# Minibinder design against a fungal glutaredoxin domain-containing protein

The target was a glutaredoxin domain-containing protein from fungi.

Target sequence: MGSSLSTLTPQETTELRNLIDKQIQTNKIMIYSKTHCPYCHRAKSELDKLKLNYSVIELDRDDHGSSIQALLAEKTGQKTVPNIFINRAHVGGCDDLLEKIRTGEVYKLLSAS

Starting binder: DEEFEEYLMRRELREYARPARENPEGRALLRRMERARGREFYRLMYELMDLMYEIAPEFLRQR

Predicted structure:
């Protein structure tokens, strides 16, 4: 758990968890990102090349970005960006996405419902 | 501003590509990137990241 959760009340923290769950549930591809992260840039570029639509939350531009990152670590064990979800499944980071693209598994994830 | 965004990206690369500075091919790529701009800069950045996956996969998983 990251230290940045210390500024939120328990209720605010619960509401933020629910928001994260909703973002992951309602967006086929969800990326938690930072705007100047090279691996975030690479992940987005590779999805753009495949003409896949994705949603992004830029943690460095979100008032609750560090709290979101800590809650993502609680949820997935991953502290880093990019933090990528496809059809609610946790894919991981840039290297995990690139591997799934290389093997074609990304299309299996996209077709899962 | 494109030049400012590239500046910020270069700053972030110091941490994300740290093992490449210990590799002759990585150092050569970094030197070429110093003069590159726009599309060429990002193309070289992706080449550097490909090298990183080859030489330091464990470092990338810890990020």

All structures and binding outcomes here came from computed models of the complex and their scores, not from measurement.

## The binder's tail and helix 3

Round 1 made the change Leu60→Tyr in the binder's tail loop, where leucine had rested against the target's Tyr39. The predicted effect was positive, and this variant became the working design. Tyr60 only grazed target Tyr39 and Asp95, but binder Arg63 gained contact with Tyr39, while binder Tyr16 lost target Cys37. The benefit may have come from a repositioned tail more than from the new ring itself.

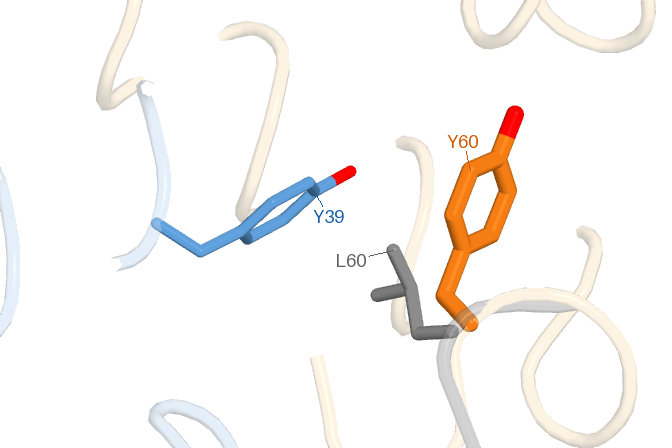
Leu60→Tyr beside target Tyr39, with the old side chain in gray, the new one in orange and the target in blue. Throughout, dashed lines are the polar contacts of just the one model drawn; the discussion ignores those that don't recur across predictions.

Round 2 tried Met49→Tyr in helix 3, where methionine lay against the target's Pro38, Tyr39 and Arg42. The variant scored far below the working design. It could not be placed reliably on the target, possibly because a rigid aromatic ring did not fit the space that a flexible methionine had filled.

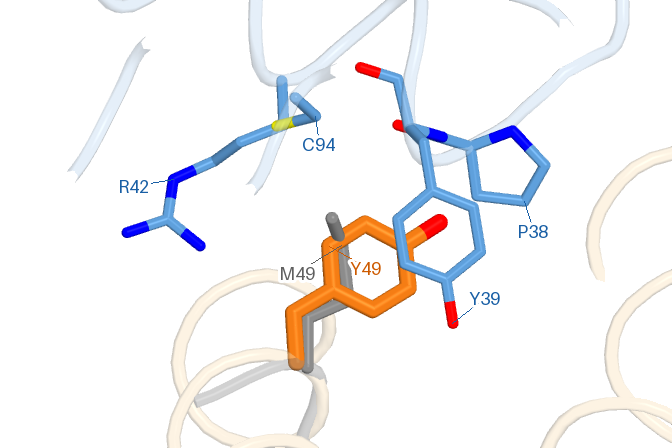
Met49→Tyr, overlaid on the earlier pose, with target Pro38, Tyr39, Arg42 and Cys94.

Round 3 combined Tyr42→Val + Tyr46→Val. Binder Tyr42 had touched target His41, while Tyr46 had hydrogen-bonded to His41 and Ser45 and lain along Arg42, with a backbone hydrogen bond there too. The predicted effect was strongly negative, and no dependable binding arrangement emerged. Valine's short reach and poor helix propensity could have mattered at either position.

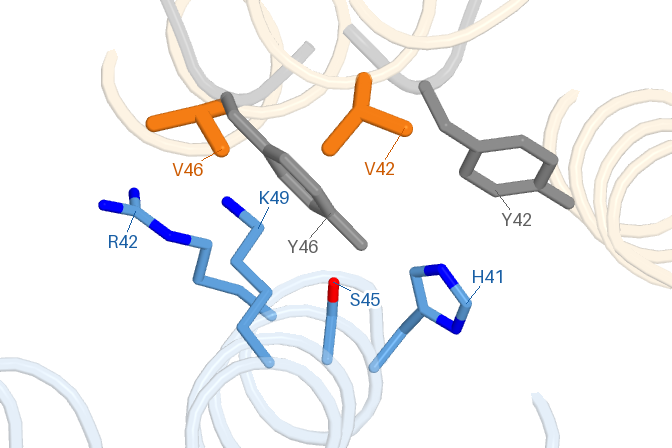
Tyr42→Val + Tyr46→Val near target His41, Arg42, Ser45 and Lys49.

In round 4, Met45→Phe + Tyr46→Ile replaced a methionine touching target Pro38 and the tyrosine spanning target His41, Arg42 and Ser45. This pair scored far below the working design. The modelled complex was too uncertain to read contacts from. Crowding at Pro38 and the loss of tyrosine's hydrogen bonds were both plausible causes.

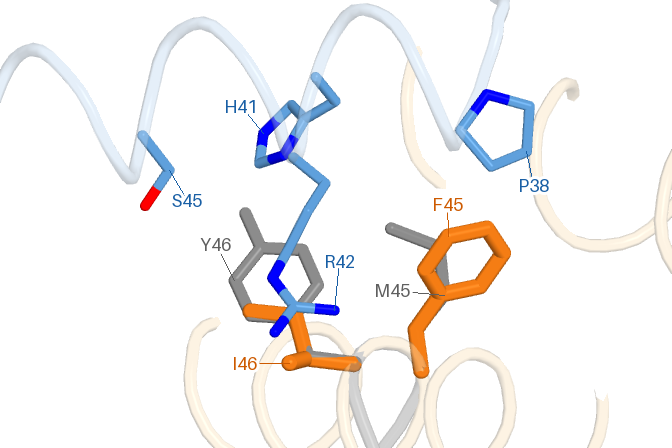
Met45→Phe + Tyr46→Ile, overlaid on the earlier pose, with target Pro38, His41, Arg42 and Ser45.

## Around the target's His36, Pro38 and Asp95

Round 5 paired Glu22→Arg + Gln62→Tyr. Glu22 had no consistent partner on the target, whereas Gln62 met target Gln78 and formed backbone hydrogen bonds with Thr80 and Asp95. The predicted effect was about neutral, and neither change was kept. Arg22 also found no steady partner. Tyr62 preserved the tail's contacts and added target Gly92, so an extra contact did not by itself guarantee a better design.

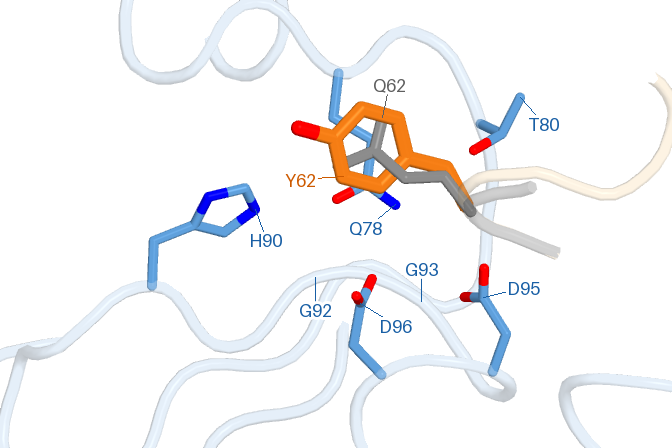
Gln62→Tyr among target residues including Gln78, Thr80, Gly92 and Asp95.

Round 6 tested Glu5→Ser near the start of helix 1, where glutamate had made no lasting contact with the target. The variant scored roughly level with the working design, which retained Glu5. Serine brushed target His36, probably too lightly to matter.

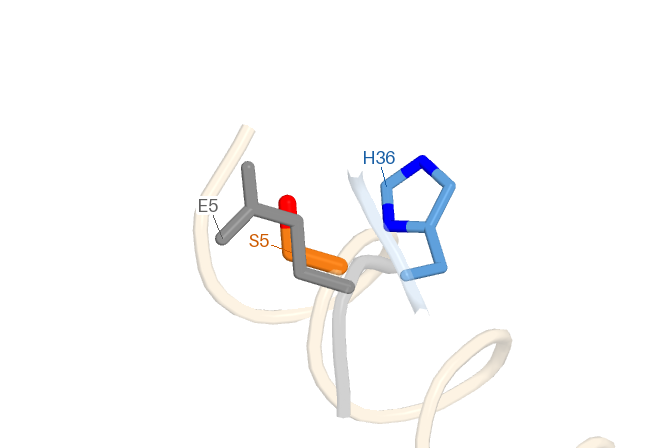
Glu5→Ser next to target His36.

Round 7 brought Leu13→Phe + Gln62→Tyr. Leucine had sat against target Pro38, and glutamine against target Gln78, with backbone bonds to Thr80 and Asp95. The result scored far above the working design, and both changes were carried forward. Phe13 stayed on Pro38, and Tyr62 again reached target Gly92. Elsewhere, binder Glu5 gained a hydrogen bond to target His36, and binder Tyr46 lost its bond to target Ser45. Aromatic faces stack well on proline rings, which, together with round 5, pointed toward Phe13. It was not tested alone, however, so the gain belonged to the pair.

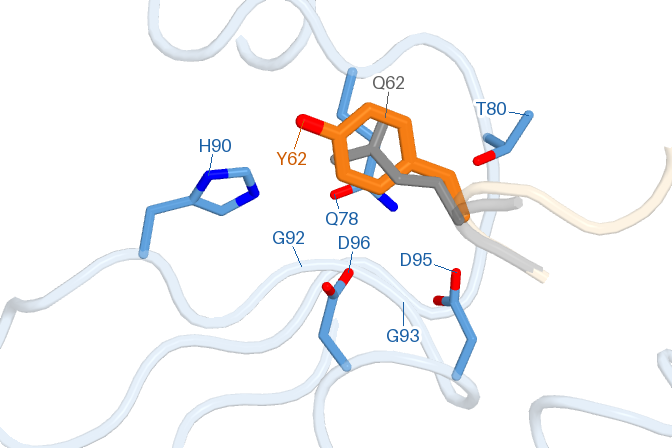
Gln62→Tyr with nearby target residues, including Gln78, Thr80, Gly92 and Asp95.

Round 8 introduced Glu12→Leu + Met49→Gln. Glu12 had leaned on target His36 and Pro38, and Met49 on Pro38, Tyr39 and Arg42. A large negative effect was predicted, with no trustworthy placement of the binder. Burying a polar amide in methionine's place may have been costly, though the branched leucine could also have fitted poorly.

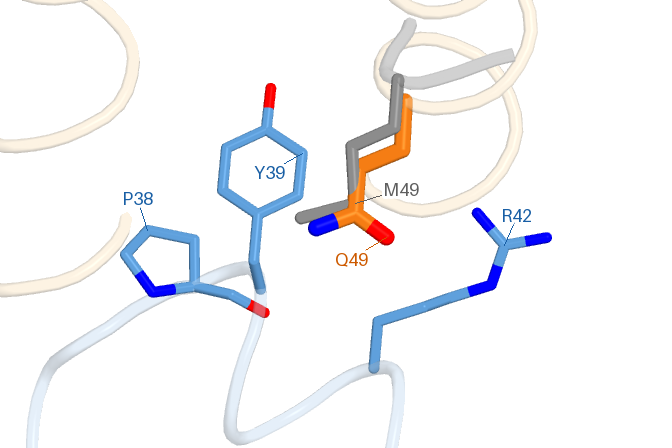
Met49→Gln, overlaid on the earlier pose, with target Pro38, Tyr39 and Arg42.

In round 9, Leu8→Phe + Arg61→Val altered a leucine touching target His36 and an arginine salt-bridged to target Asp95 and Asp96. The variant scored below the working design. Phe8 still met His36, but Val61 hardly reached Asp95, and binder Tyr53 lost contact with target Tyr39 and Leu98. Removing a positive charge from this acidic patch was a likely cause, although the two changes were not separated.

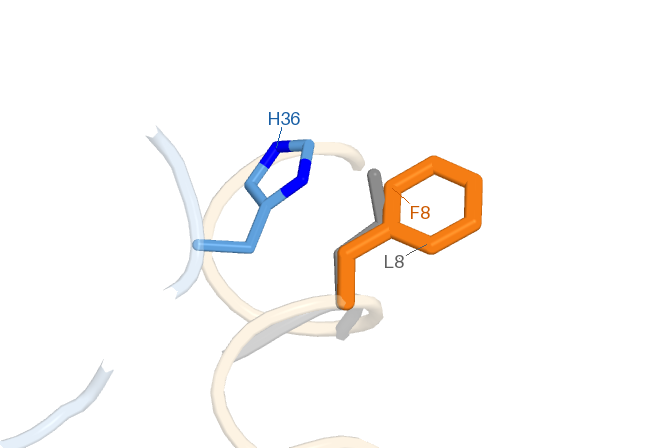
Leu8→Phe beside target His36.

Round 10 made the change Glu12→Asp, shortening a side chain that lay against target His36 and Pro38. The predicted effect was negative. Aspartate only skimmed those residues, and binder Tyr46 lost its backbone hydrogen bond with target Arg42. Since the charge was unchanged, glutamate's extra methylene probably supplied the reach needed for close contact.

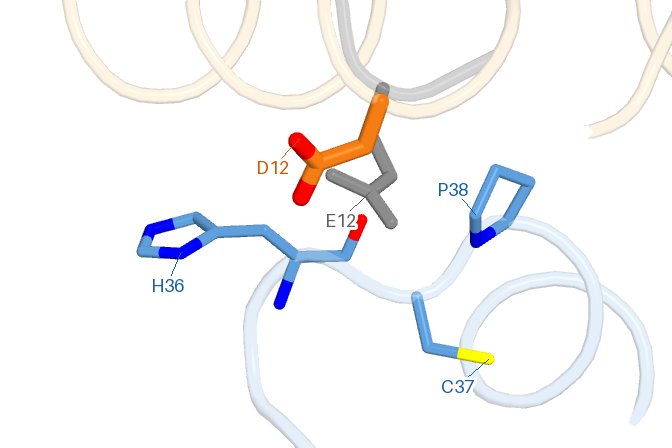
Glu12→Asp facing target His36, Cys37 and Pro38.

## The target's Gln78 loop and acidic patch

Round 11 tried Tyr62→Arg, where tyrosine had contacted target Gln78 and Gly92 and made backbone bonds with Thr80 and Asp95. The score was essentially unchanged, so Tyr62 stayed. Arginine kept Gln78 and those bonds, giving up Gly92 for a salt bridge to target Asp96. Binder Tyr46 regained its hydrogen bond to target Ser45, while binder Arg63 lost its backbone bond to Asp95. These gains and losses may have cancelled out.

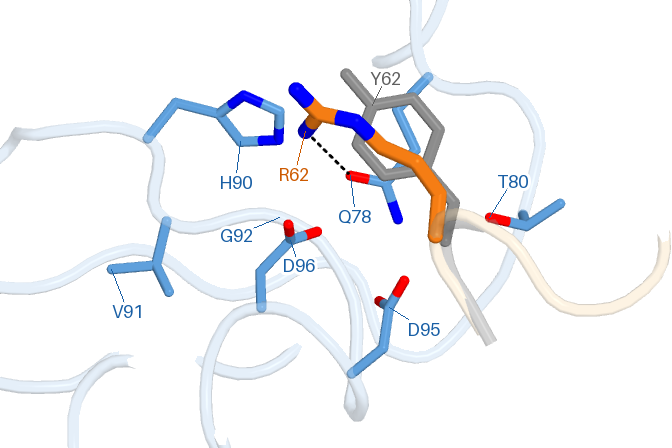
Tyr62→Arg among target residues including Gln78, Thr80, Gly92, Asp95 and Asp96.

Round 12 combined Tyr53→Asn + Tyr62→Gln. Tyr53 had nestled against target Tyr39, Asp95 and Leu98 and hydrogen-bonded to the Asp95 backbone, while Tyr62 had the contacts just described. The predicted effect was negative and large. Asn53 made no sustained contact, Gln62 kept only the backbone bond with target Thr80, and binder Tyr46 lost its backbone bond with target Arg42. Glutamine at 62 had held more contacts in earlier designs, which suggested that Tyr53 helped to seat the tail.

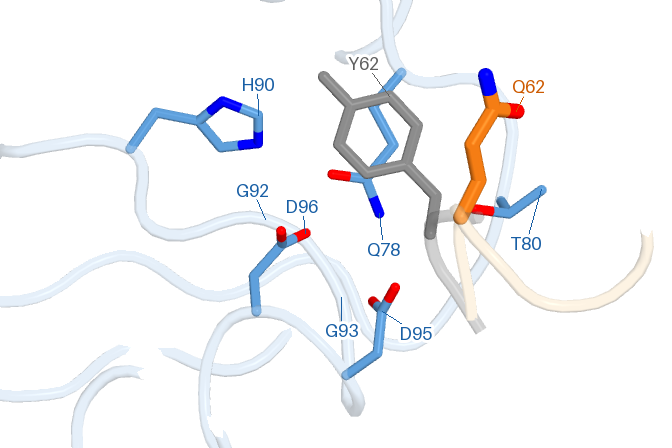
Tyr62→Gln near target residues including Gln78, Thr80, Gly92 and Asp95.

## The target's face from His36 to Ser45

In round 13, Tyr16→Phe removed the hydroxyl from a binder ring resting on target Pro38 and Tyr39. The variant scored about even with the working design and was not adopted. Phenylalanine retained both partners, implying that the ring did the useful work here.

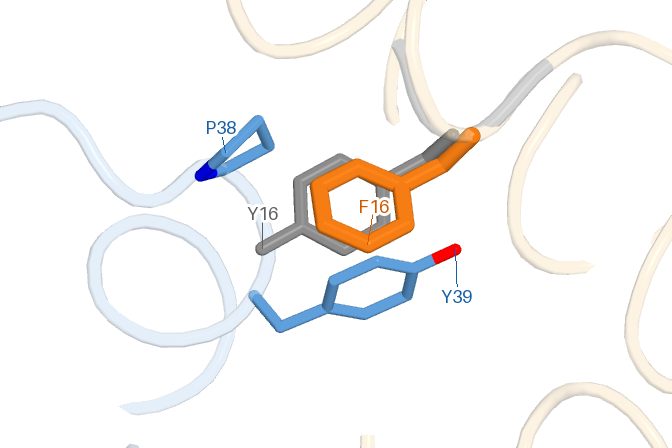
Tyr16→Phe against target Pro38 and Tyr39.

Round 14 tested Glu5→Met, at a glutamate that by then hydrogen-bonded to target His36. The predicted effect was negligible, and Glu5 remained. Methionine lay against His36 in place of the hydrogen bond. Together with the serine result, this suggested a tolerant position at the edge of the interface.

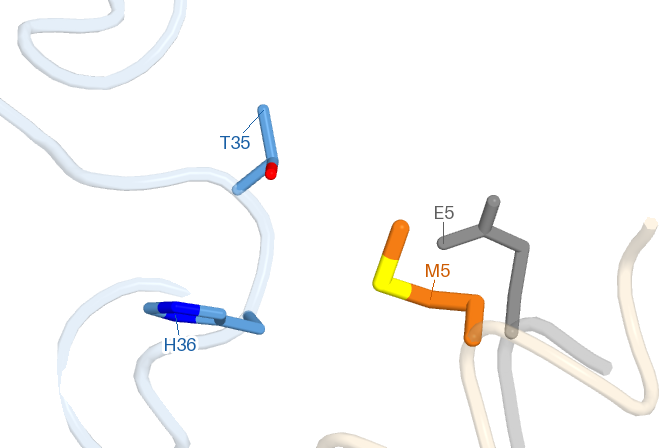
Glu5→Met beside target Thr35 and His36.

Round 15 paired Tyr16→Trp + Tyr46→Leu. Tyr16 had covered target Pro38 and Tyr39, and Tyr46 had hydrogen-bonded to target His41 while lying along Arg42 and Ser45. The variant fell far below the working design, and its position on the target was left unresolved. Tryptophan may have been too bulky, or leucine unable to replace tyrosine's reach and hydrogen bonding, or both.

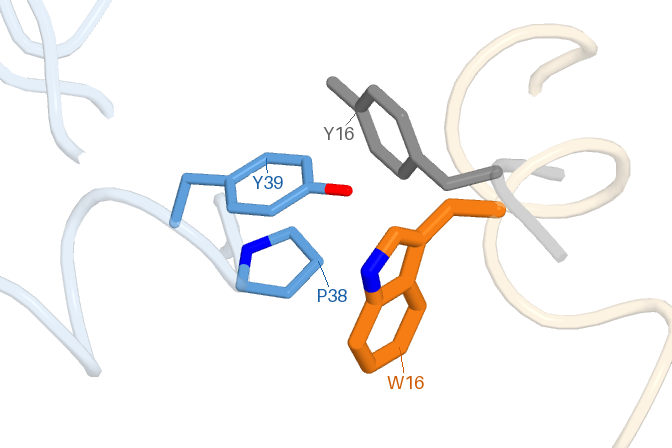
Tyr16→Trp with target Pro38 and Tyr39.

Round 16 made the change Phe13→Tyr, adding a hydroxyl to the ring seated on target Pro38. The predicted effect was sharply negative. Tyr13 kept only a glancing contact with Pro38, and binder Glu5 lost its hydrogen bond to target His36. The site had accommodated leucine and phenylalanine, so it was probably a snug, nonpolar space with no room or partner for a hydroxyl.

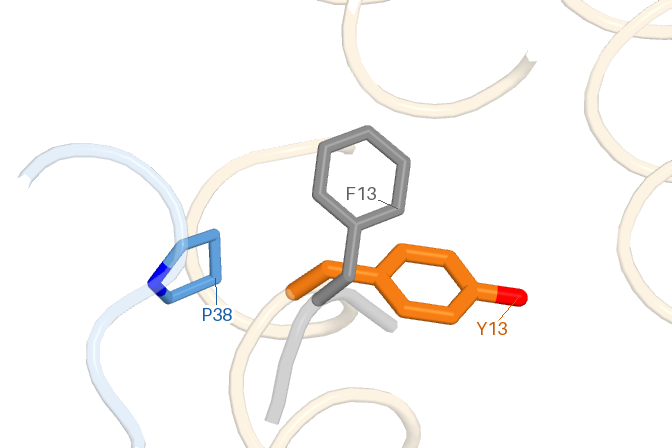
Phe13→Tyr next to target Pro38.

Round 17 tried Tyr46→Ile alone, replacing the ring that engaged target His41, Arg42 and Ser45. It scored below the working design. Isoleucine retained only its contact with Arg42, although binder Met45 picked up target His41 and binder Tyr62 picked up target Asp96. Those additions apparently could not make up for the lost hydrogen bonds and broad ring surface.

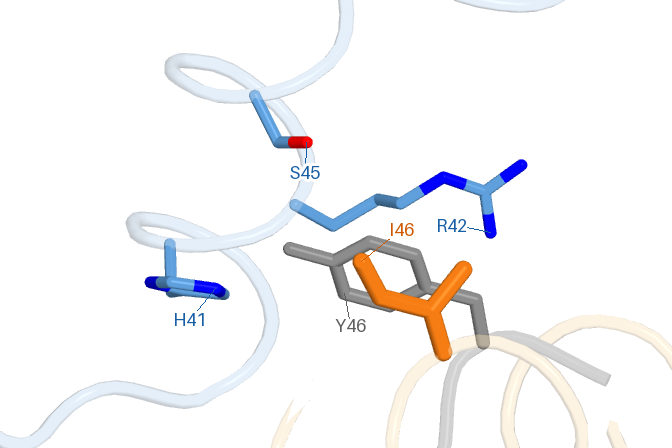
Tyr46→Ile facing target His41, Arg42 and Ser45.

In round 18, Tyr42→Phe took the hydroxyl from a binder ring that leaned on target His41. This variant scored far below the working design. Phe42 still touched His41, but binder Glu5 switched its hydrogen bond from target His36 to His41, binder Glu12 lost target Pro38, and binder Tyr53 lost target Tyr39. The local contacts did not explain so large a drop, though the distant losses hinted at a shift in how the binder sat.

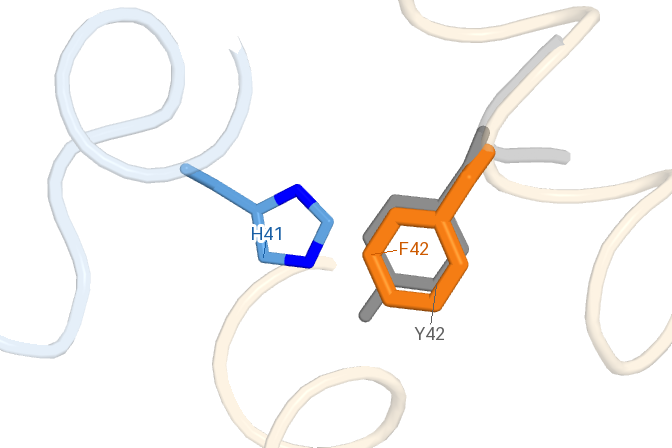
Tyr42→Phe beside target His41.

## The whole interface

The best design was the one from round 7, carrying Leu13→Phe + Leu60→Tyr + Gln62→Tyr. It scored far above the starting binder, and its interface was predicted with confidence.

Final binder: DEEFEEYLMRREFREYARPARENPEGRALLRRMERARGREFYRLMYELMDLMYEIAPEFYRYR

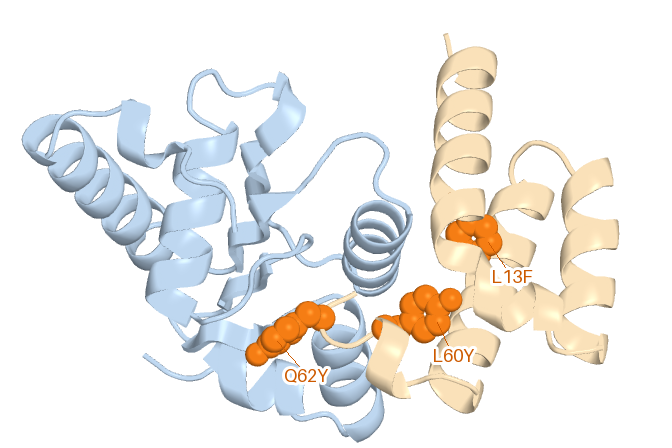
The final complex, with the target in pale blue, the binder in pale orange and the side chains that differ from the start as orange spheres.

The predictions favored a binder that surrounded the target's Pro38 and Tyr39 with closely fitted, largely nonpolar side chains: phenylalanine at 13, tyrosine or phenylalanine at 16, and methionines at 45 and 49. Around this centre they favored binder tyrosines at 42 against target His41, at 46 along target His41, Arg42 and Ser45, and at 53 between target Tyr39, Asp95 and Leu98. Binder position 12 did better with glutamate's reach than with aspartate.

The preferred models also matched charges, with binder Asp50 (never varied) opposite target Arg42 and binder Arg61 opposite target Asp95 and Asp96. The tail did better with tyrosine than leucine at 60 and attached through backbone hydrogen bonds at 62 and 63. Binder positions 5 and 62 left room for different side chains.

Single changes argued against tyrosine at 13 or 49, phenylalanine at 42 and isoleucine at 46. Paired changes cautioned, less directly, against other aliphatic residues at 46, polar amides at 49 or 53, and losing the charge at 61. Above all, the predictions favored choosing between tyrosine and phenylalanine site by site, since the same hydroxyl was unfavorable at 13, dispensable at 16 and valuable at 42.